Biochemist: This site on Suppressor of fused protein (SUFU) mixes aromatic rings, charged side chains and exposed loop backbone. How does a binder cover the greasy parts while satisfying the polar groups it takes away from water?

The target sequence is: MDEFEQQWQDALEERFGEINEVAEVQAEDHLPTIKIFYFEDLPEEGTLTAVTCGLSNASHPDWKHGKPELIVSLDTSDKSWGFAAGYFASGFFNEKRFSYGDIFQVDDPISEESEMSAYLVFAPSFLNQDEATFELPDRTIHLTGMYPLFASEIDLYDKIGLKEFWHSEGFDMYNSKRAPISG

The starting minibinder, of 94 residues, is: MSREEAERYSEILEKFAEAMREQGYPRLARKIDNVREALAEGDREEIIEALEDAGDYINENGLLRKSRMAFKLRRSLDLFLADYLGDYDEFFNI

Backbone model:
């Protein structure tokens, strides 16, 4: 484990408690391996939280105030959701900004428990801004949330925008088994 | 900020205030009502102050971890605040 990875792991455990599992994902052979740290029962019993390790090694010309790592929190025990976040971090390393409102999509369902195949990027899950910001020796990290979507919801999102979508009836951001929203 | 957008925000906030009262958070519901009152008056500075006051209450009382509706509301307040401050890039981007 390199110096950054150890520093990030230590910072996360200090703030969130013990990491329950570590996974790795590499989108393609020439792309970086991204680690995924899993926290069981965070923020509450029955919720699985996944945080990426390695996206903040990327560069993007539009990052002005720090660097992202991704966070996903869902009422599930299925680690596929965290794996998918790492997959997008690896796959779009040095390419995407990971800004609020960005959509990431794959062709297949992310998990066996749902048909959802995409993520909306937005503010971190259960954290206020201070809790989502980490000052490390060599970088500032902002945890950036990913929220599962159905492929059909991408067209709706493009039509109505982030504000209206966020307030749509039936949009339950923690429910990995929610039904799709229709316009 | 258009009048139509302020009316839409007020409609959204009314639903949140009702939900917060039902979940046993009457103080937060009152702060949401204060935002709605400020929106009706149209004073930008009063709107910003009311939005910040509601958001601060959620953070200070740990409601993001206690109520999923309060979490959803907190993000709604962030979205509305960004509109009135006019700093979308700073709010939405790193």
């Amino acid at each position: 484990m390199d110096e950054f990875e150890q520093q990030w792991q230590d910072a996360l455990e200090e703030r969130f408690g013990e990491i329950n599992e570590v996974a790795e994902v590499q989108a393609e052979d020439h792309l970086p391996t991204i680690k995924i740290f899993y926290f069981e029962d965070l923020p509450e019993e029955g919720t699985l939280t996944a945080v990426t390790c390695g996206l903040s090694n990327a560069s993007h010309p539009d990052w002005k105030h720090g660097k992202p790592e991704l966070i996903v929190s869902l009422d599930t025990s299925d680690k596929s959701w965290g794996f998918a976040a790492g997959y997008f971090a690896s796959g779009f390393f040095n390419e995407k900004r990971f800004s609020y409102g960005d959509i990431f999509q794959v062709d297949d369902p992310i998990s066996e428990e749902s048909e959802m195949s995409a993520y909306l990027v937005f503010a971190p899950s259960f954290l206020n801004q201070d809790e989502a910001t980490f000052e490390l020796p060599d970088r500032t990290i902002h945890l950036t949330g990913m929220y599962p979507l159905f492929a059909s919801e991408i067209d709706l999102y493009d039509k109505i925008g982030l504000k209206e979508f966020w307030h749509s009836e039936g949009f339950d951001m923690y429910n990995s088994k929610r039904a799709p929203i229709s316009g | 900020m258009s009048r139509e957008e302020a009316e839409r925000y007020s409609e959204i906030l009314e639903k949140f205030a009702e939900a917060m009262r039902e979940q046993g958070y009457p103080r937060l519901a009152r702060k949401i009502d204060n935002v709605r009152e400020a929106l009706a008056e149209g004073d930008r500075e009063e709107i910003i102050e009311a939005l910040e006051d509601a958001g601060d209450y959620i953070n200070e009382n740990g409601l993001l971890r206690k109520s999923r509706m309060a979490f959803k509301l907190r993000r709604s307040l962030d979205l509305f605040l960004a509109d009135y401050l006019g700093d979308y890039d700073e709010f939405f981007n790193i």

Structural biologist: We can compare each mutant with the reference, meaning the best design so far. The structures are predicted, and every verdict on binding is computed from them rather than measured.

Biochemist: What happens with I12Q in the binder's helix 1, plus R68K and L79E in helix 4?

Structural biologist: Predicted binding is far weaker. In the reference, I12 rests on target H167, R68 pairs with target E44 and D75, and L79 nestles among target F122, L162, K163 and W166. The mutant cannot be placed reliably. Burying a carboxylate at 79 is plausibly costly, but that change isn't isolated.

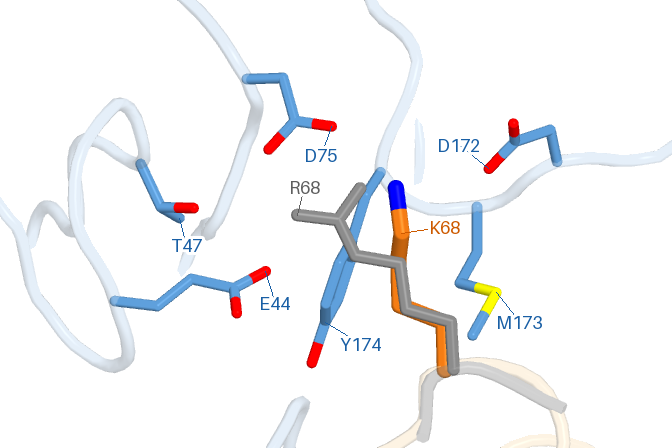
R68K laid onto the reference pose, with the old side chain gray, the new one orange, and target residues including E44, D75 and Y174 blue. Here and below, any dashes link polar atoms that lie close in one sampled model; the description keeps to bonds found in a majority of the models.

Biochemist: And R68L and K72F, with F92L in helix 5?

Structural biologist: They are predicted to destabilize the complex greatly, again leaving its geometry uncertain. Leucine cannot form R68's salt bridges, and phenylalanine cannot replace K72's side-chain hydrogen bonds to the backbone of target W166 and F171. The F92 ring that lies against target Y100 also goes.

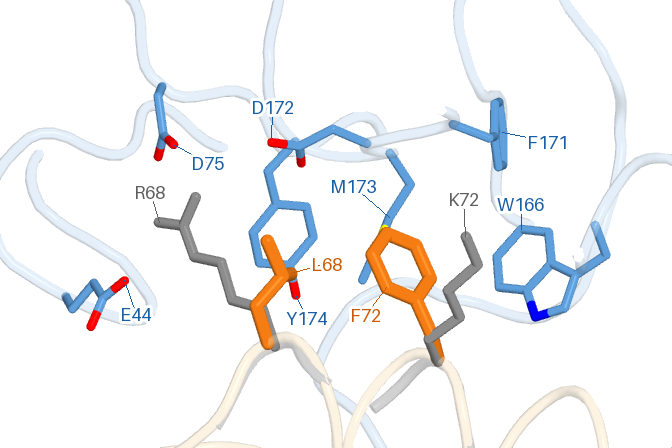
K72F and R68L laid onto the reference pose, beside target E44, D75, W166 and F171.

Biochemist: What about S76T in helix 4, with N93Q and I94F in the tail?

Structural biologist: Predicted binding is essentially unchanged. Position 76 loses its hydrogen bond to target H167, and 93 loses those to target R97 and S99. F94 still lies against target W63, K67, P68 and H142, while binder K72 trades a bond to target W166's backbone for one to S168's. The tail seems to tolerate a larger hydrophobe.

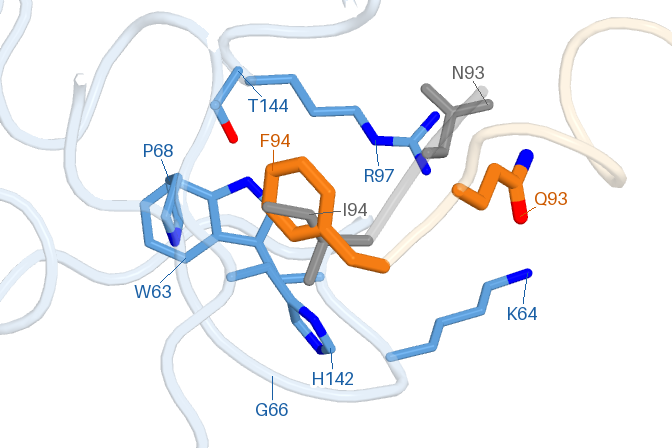
I94F and N93Q with target W63, P68, R97 and H142.

Biochemist: How do I12V, R68H and K72L fare?

Structural biologist: This mutant is predicted to bind worse. V12 still touches target H167. H68 keeps target Y174 but loses both salt bridges, and L72 meets target W166 and M173 without lysine's side-chain hydrogen bonds. Those polar losses probably outweigh a new salt bridge from binder K15 to target E169.

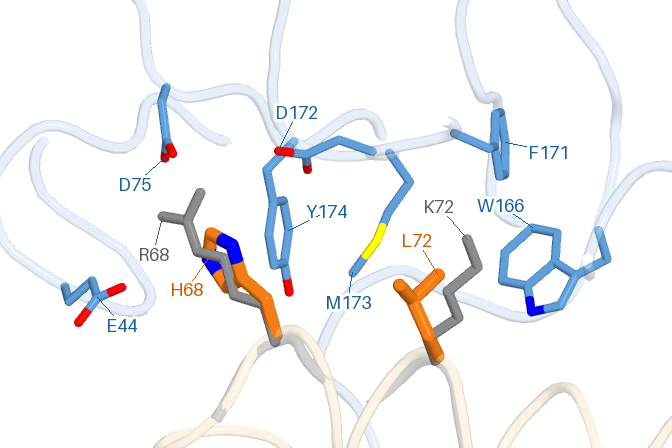
K72L and R68H with target E44, D75, W166 and Y174.

Biochemist: And K72T alone?

Structural biologist: It is predicted to impair binding. Threonine keeps the packing and the hydrogen bond from its own backbone to target W166, but lysine's bonds to the target backbone at W166 and F171 disappear. That suggests the position needs a donor long enough to reach those carbonyls.

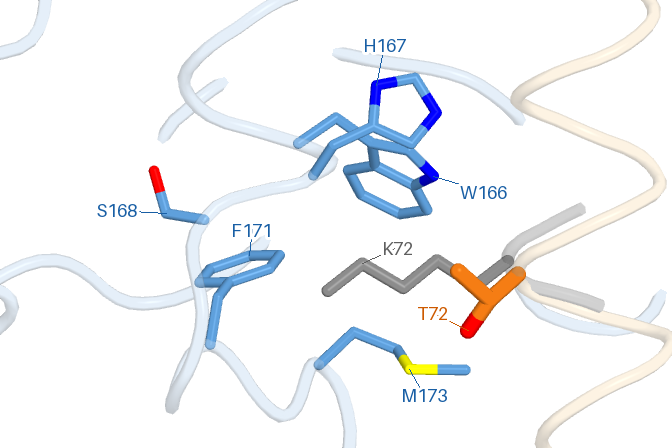
K72T with target W166, F171 and M173.

Biochemist: What do R75K in helix 4, F92Y and N93T do?

Structural biologist: Together they are predicted to improve binding, and all three enter the reference. K75 keeps arginine's packing against target F122, A123 and W166 and its bond to L127's backbone, losing those to P124 and S125. Y92 adds contact with target L162 but loses a backbone bond to Y100. T93 leaves target R97 and S99 for K64. These contacts don't readily explain the gain.

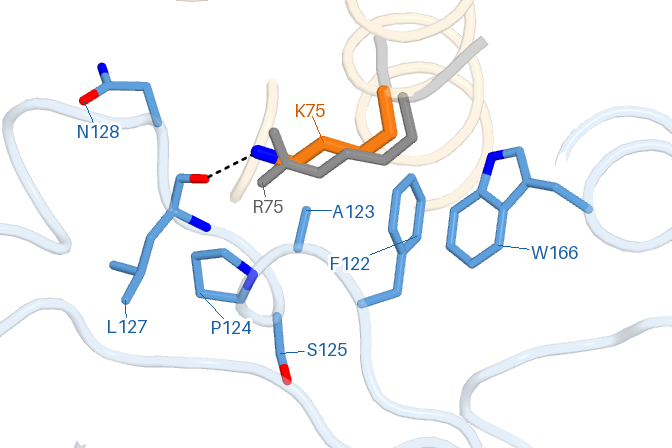
R75K with target F122, A123, L127 and W166.

Biochemist: From there, what about K75R, Y92F and I94L?

Structural biologist: Predicted binding is weaker. Arginine regains its bonds to target P124 and S125, so extra hydrogen bonds are no guarantee. F92 loses target L162, L94 exchanges target K67 for H142, and binder F91 leaves target Y100. Looser packing near the tail may contribute.

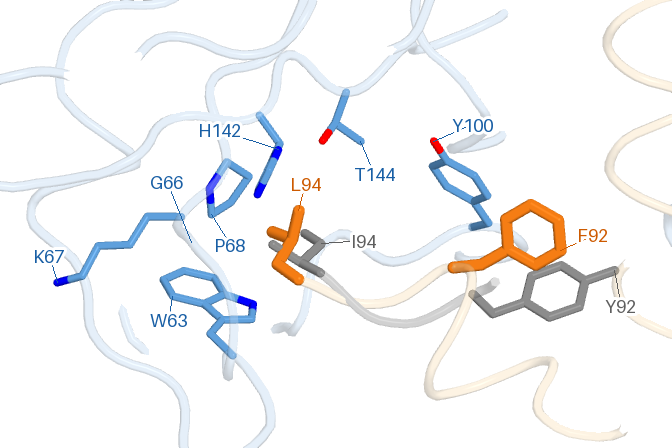
I94L and Y92F with target W63, P68, Y100 and H142.

Biochemist: What does F71A, in helix 4, do by itself?

Structural biologist: It is predicted to stabilize the complex, and it joins the reference. Phenylalanine contacts target P124, S125, F126, W166, M173 and Y174, whereas alanine only grazes S125 and M173. However, binder K72 now settles against target M173, and binder K75 against target S125. My inference is that the ring crowds its neighbors.

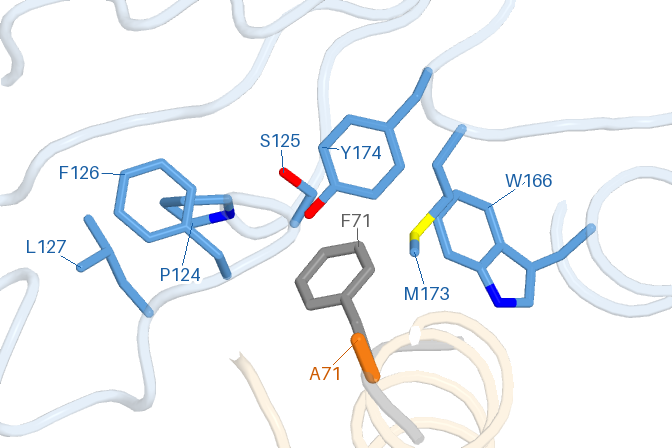
F71A with target P124, S125, F126, W166 and M173.

Biochemist: And Y9N in helix 1, with K72I and K75Q?

Structural biologist: That mutant is predicted to bind much worse. N9 hydrogen-bonds to target K163 where tyrosine packs. I72 retains only contact with target M173, and Q75 swaps bonds to target P124 and L127 for ones to A123, Y147 and W166. Neutral side chains may be poor substitutes for ammonium groups facing backbone carbonyls.

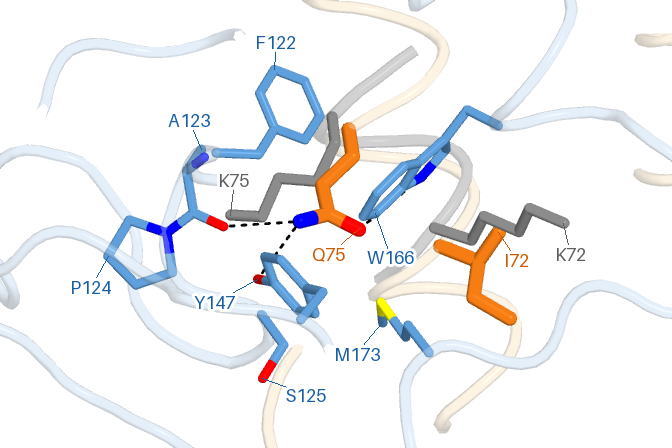
K75Q and K72I with target A123, Y147, W166 and M173.

Biochemist: How about L85R in helix 4, Y88E in helix 5, and T93N?

Structural biologist: Predicted binding is stronger, making this the reference. N93 leaves target K64 and recovers hydrogen bonds to R97 and S99. Binder I94 gains target H142 while losing a backbone bond to H65. Neither 85 nor 88 touches the target steadily, before or after. Asparagine offers the visible explanation, but the other changes could act indirectly.

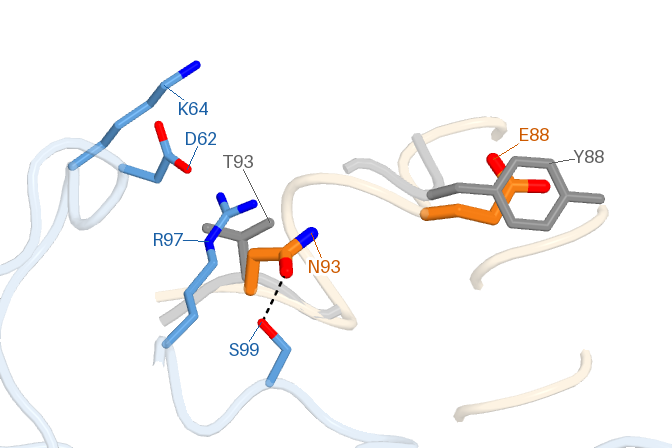
T93N and Y88E with target K64, R97 and S99.

Biochemist: What follows from K75F and F80Q in helix 4, plus Y92V?

Structural biologist: They are predicted to impair binding severely. F75 occupies lysine's site but cannot hydrogen-bond to the target loop. Q80 loses phenylalanine's contact with target H167, and V92 merely brushes target Y100, giving up its backbone bond and L162. Both polar and packing losses probably count.

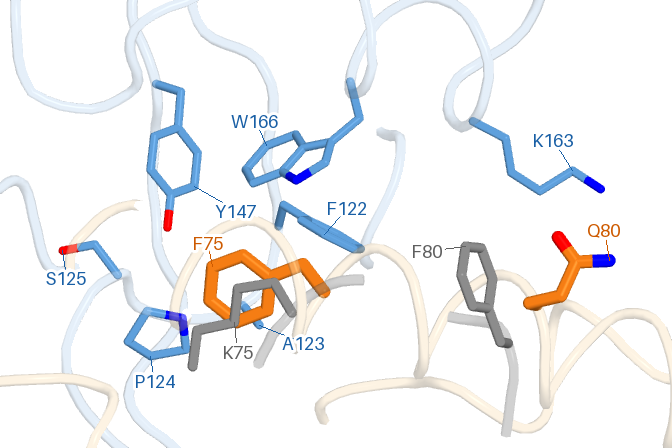
K75F and F80Q with target F122, P124, K163 and W166.

Biochemist: And K75L, Y92F and I94F?

Structural biologist: This combination is predicted to destabilize the complex. Positions 92 and 94 keep their partners, but L75 lacks lysine's bonds to target P124 and L127, and binder L79 loses target W166. That hints that hydrophobic packing alone is insufficient at 75.

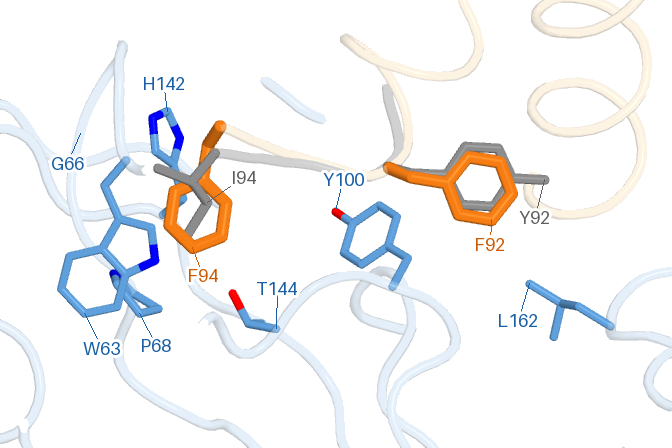
I94F and Y92F with target W63, Y100, H142 and L162.

Biochemist: Suppose the changes are A71F, K75R and Y92F?

Structural biologist: Predicted binding is much weaker. F71 again spreads over target P124 through F126, and F92 keeps tyrosine's contacts. But R75 lacks lysine's bond to target P124 and contact with S125, and binder K72 loses target M173. This fits the crowding idea, with bulkier arginine perhaps compounding it.

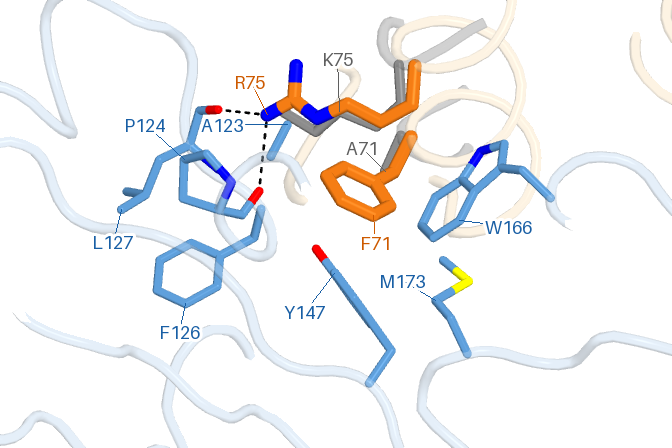
K75R and A71F with target P124, F126, L127 and W166.

Biochemist: What about Y9M, R68K and K72H?

Structural biologist: The mutant is predicted to bind about as well, so the reference stays. M9 loses target K163, while K68 preserves the salt bridges to target E44 and D75. H72 loses the bond to target F171 but still donates one to W166's backbone. That may be why histidine is tolerated here and threonine is not.

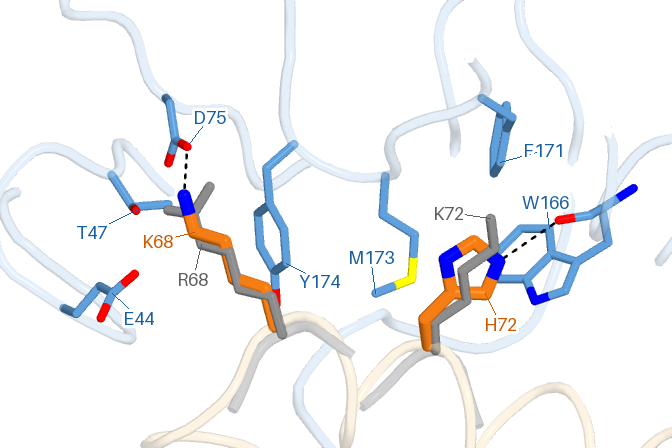
R68K and K72H with target E44, D75, W166 and F171.

Biochemist: And I12Y and Y92M, with L64N in the loop before helix 4?

Structural biologist: Predicted binding holds level, and none is carried forward. Y12 keeps target H167 and adds a hydrogen bond to E164. M92 preserves tyrosine's contacts. N64 trades packing along target F126 through N128 for hydrogen bonds to F126's backbone and E131, seemingly an even exchange.

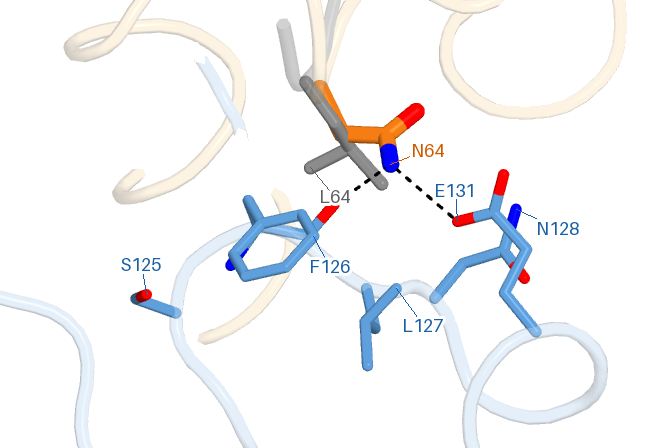
L64N with target F126, L127, N128 and E131.

Biochemist: Which design comes out best overall?

Structural biologist: The one carrying F71A, R75K, L85R, Y88E and F92Y, which is predicted to bind far better than the start.

Its sequence is: MSREEAERYSEILEKFAEAMREQGYPRLARKIDNVREALAEGDREEIIEALEDAGDYINENGLLRKSRMAAKLRKSLDLFLADYRGDEDEFYNI

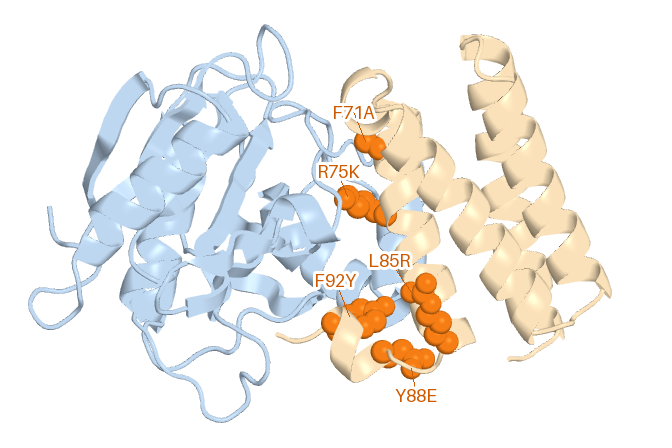
The whole final complex, with the target pale blue, the binder pale orange, and side chains that differ from the start as orange spheres.

Biochemist: So what does this target want from a binder?

Structural biologist: The predictions favor a helix 4 that reaches target backbone with long hydrogen-bond donors. Lysine suits binder positions 72 and 75, with histidine tolerated at 72, though 75 is never changed alone. They also favor small alanine at 71, a positive charge at 68 facing target E44 and D75, and probably a hydrophobe at 79 against target F122 and W166.

Toward the tail, they favor a sizable side chain at 92, such as tyrosine or methionine, spanning target Y100 and L162. Asparagine fits at 93 beside target R97 and S99, and isoleucine or phenylalanine at 94 against target W63 and P68.

They argue against a bulky ring at 71, short or nonpolar side chains at 72 and 75, and losing the charge at 68. Extra contacts alone don't ensure stronger predicted binding.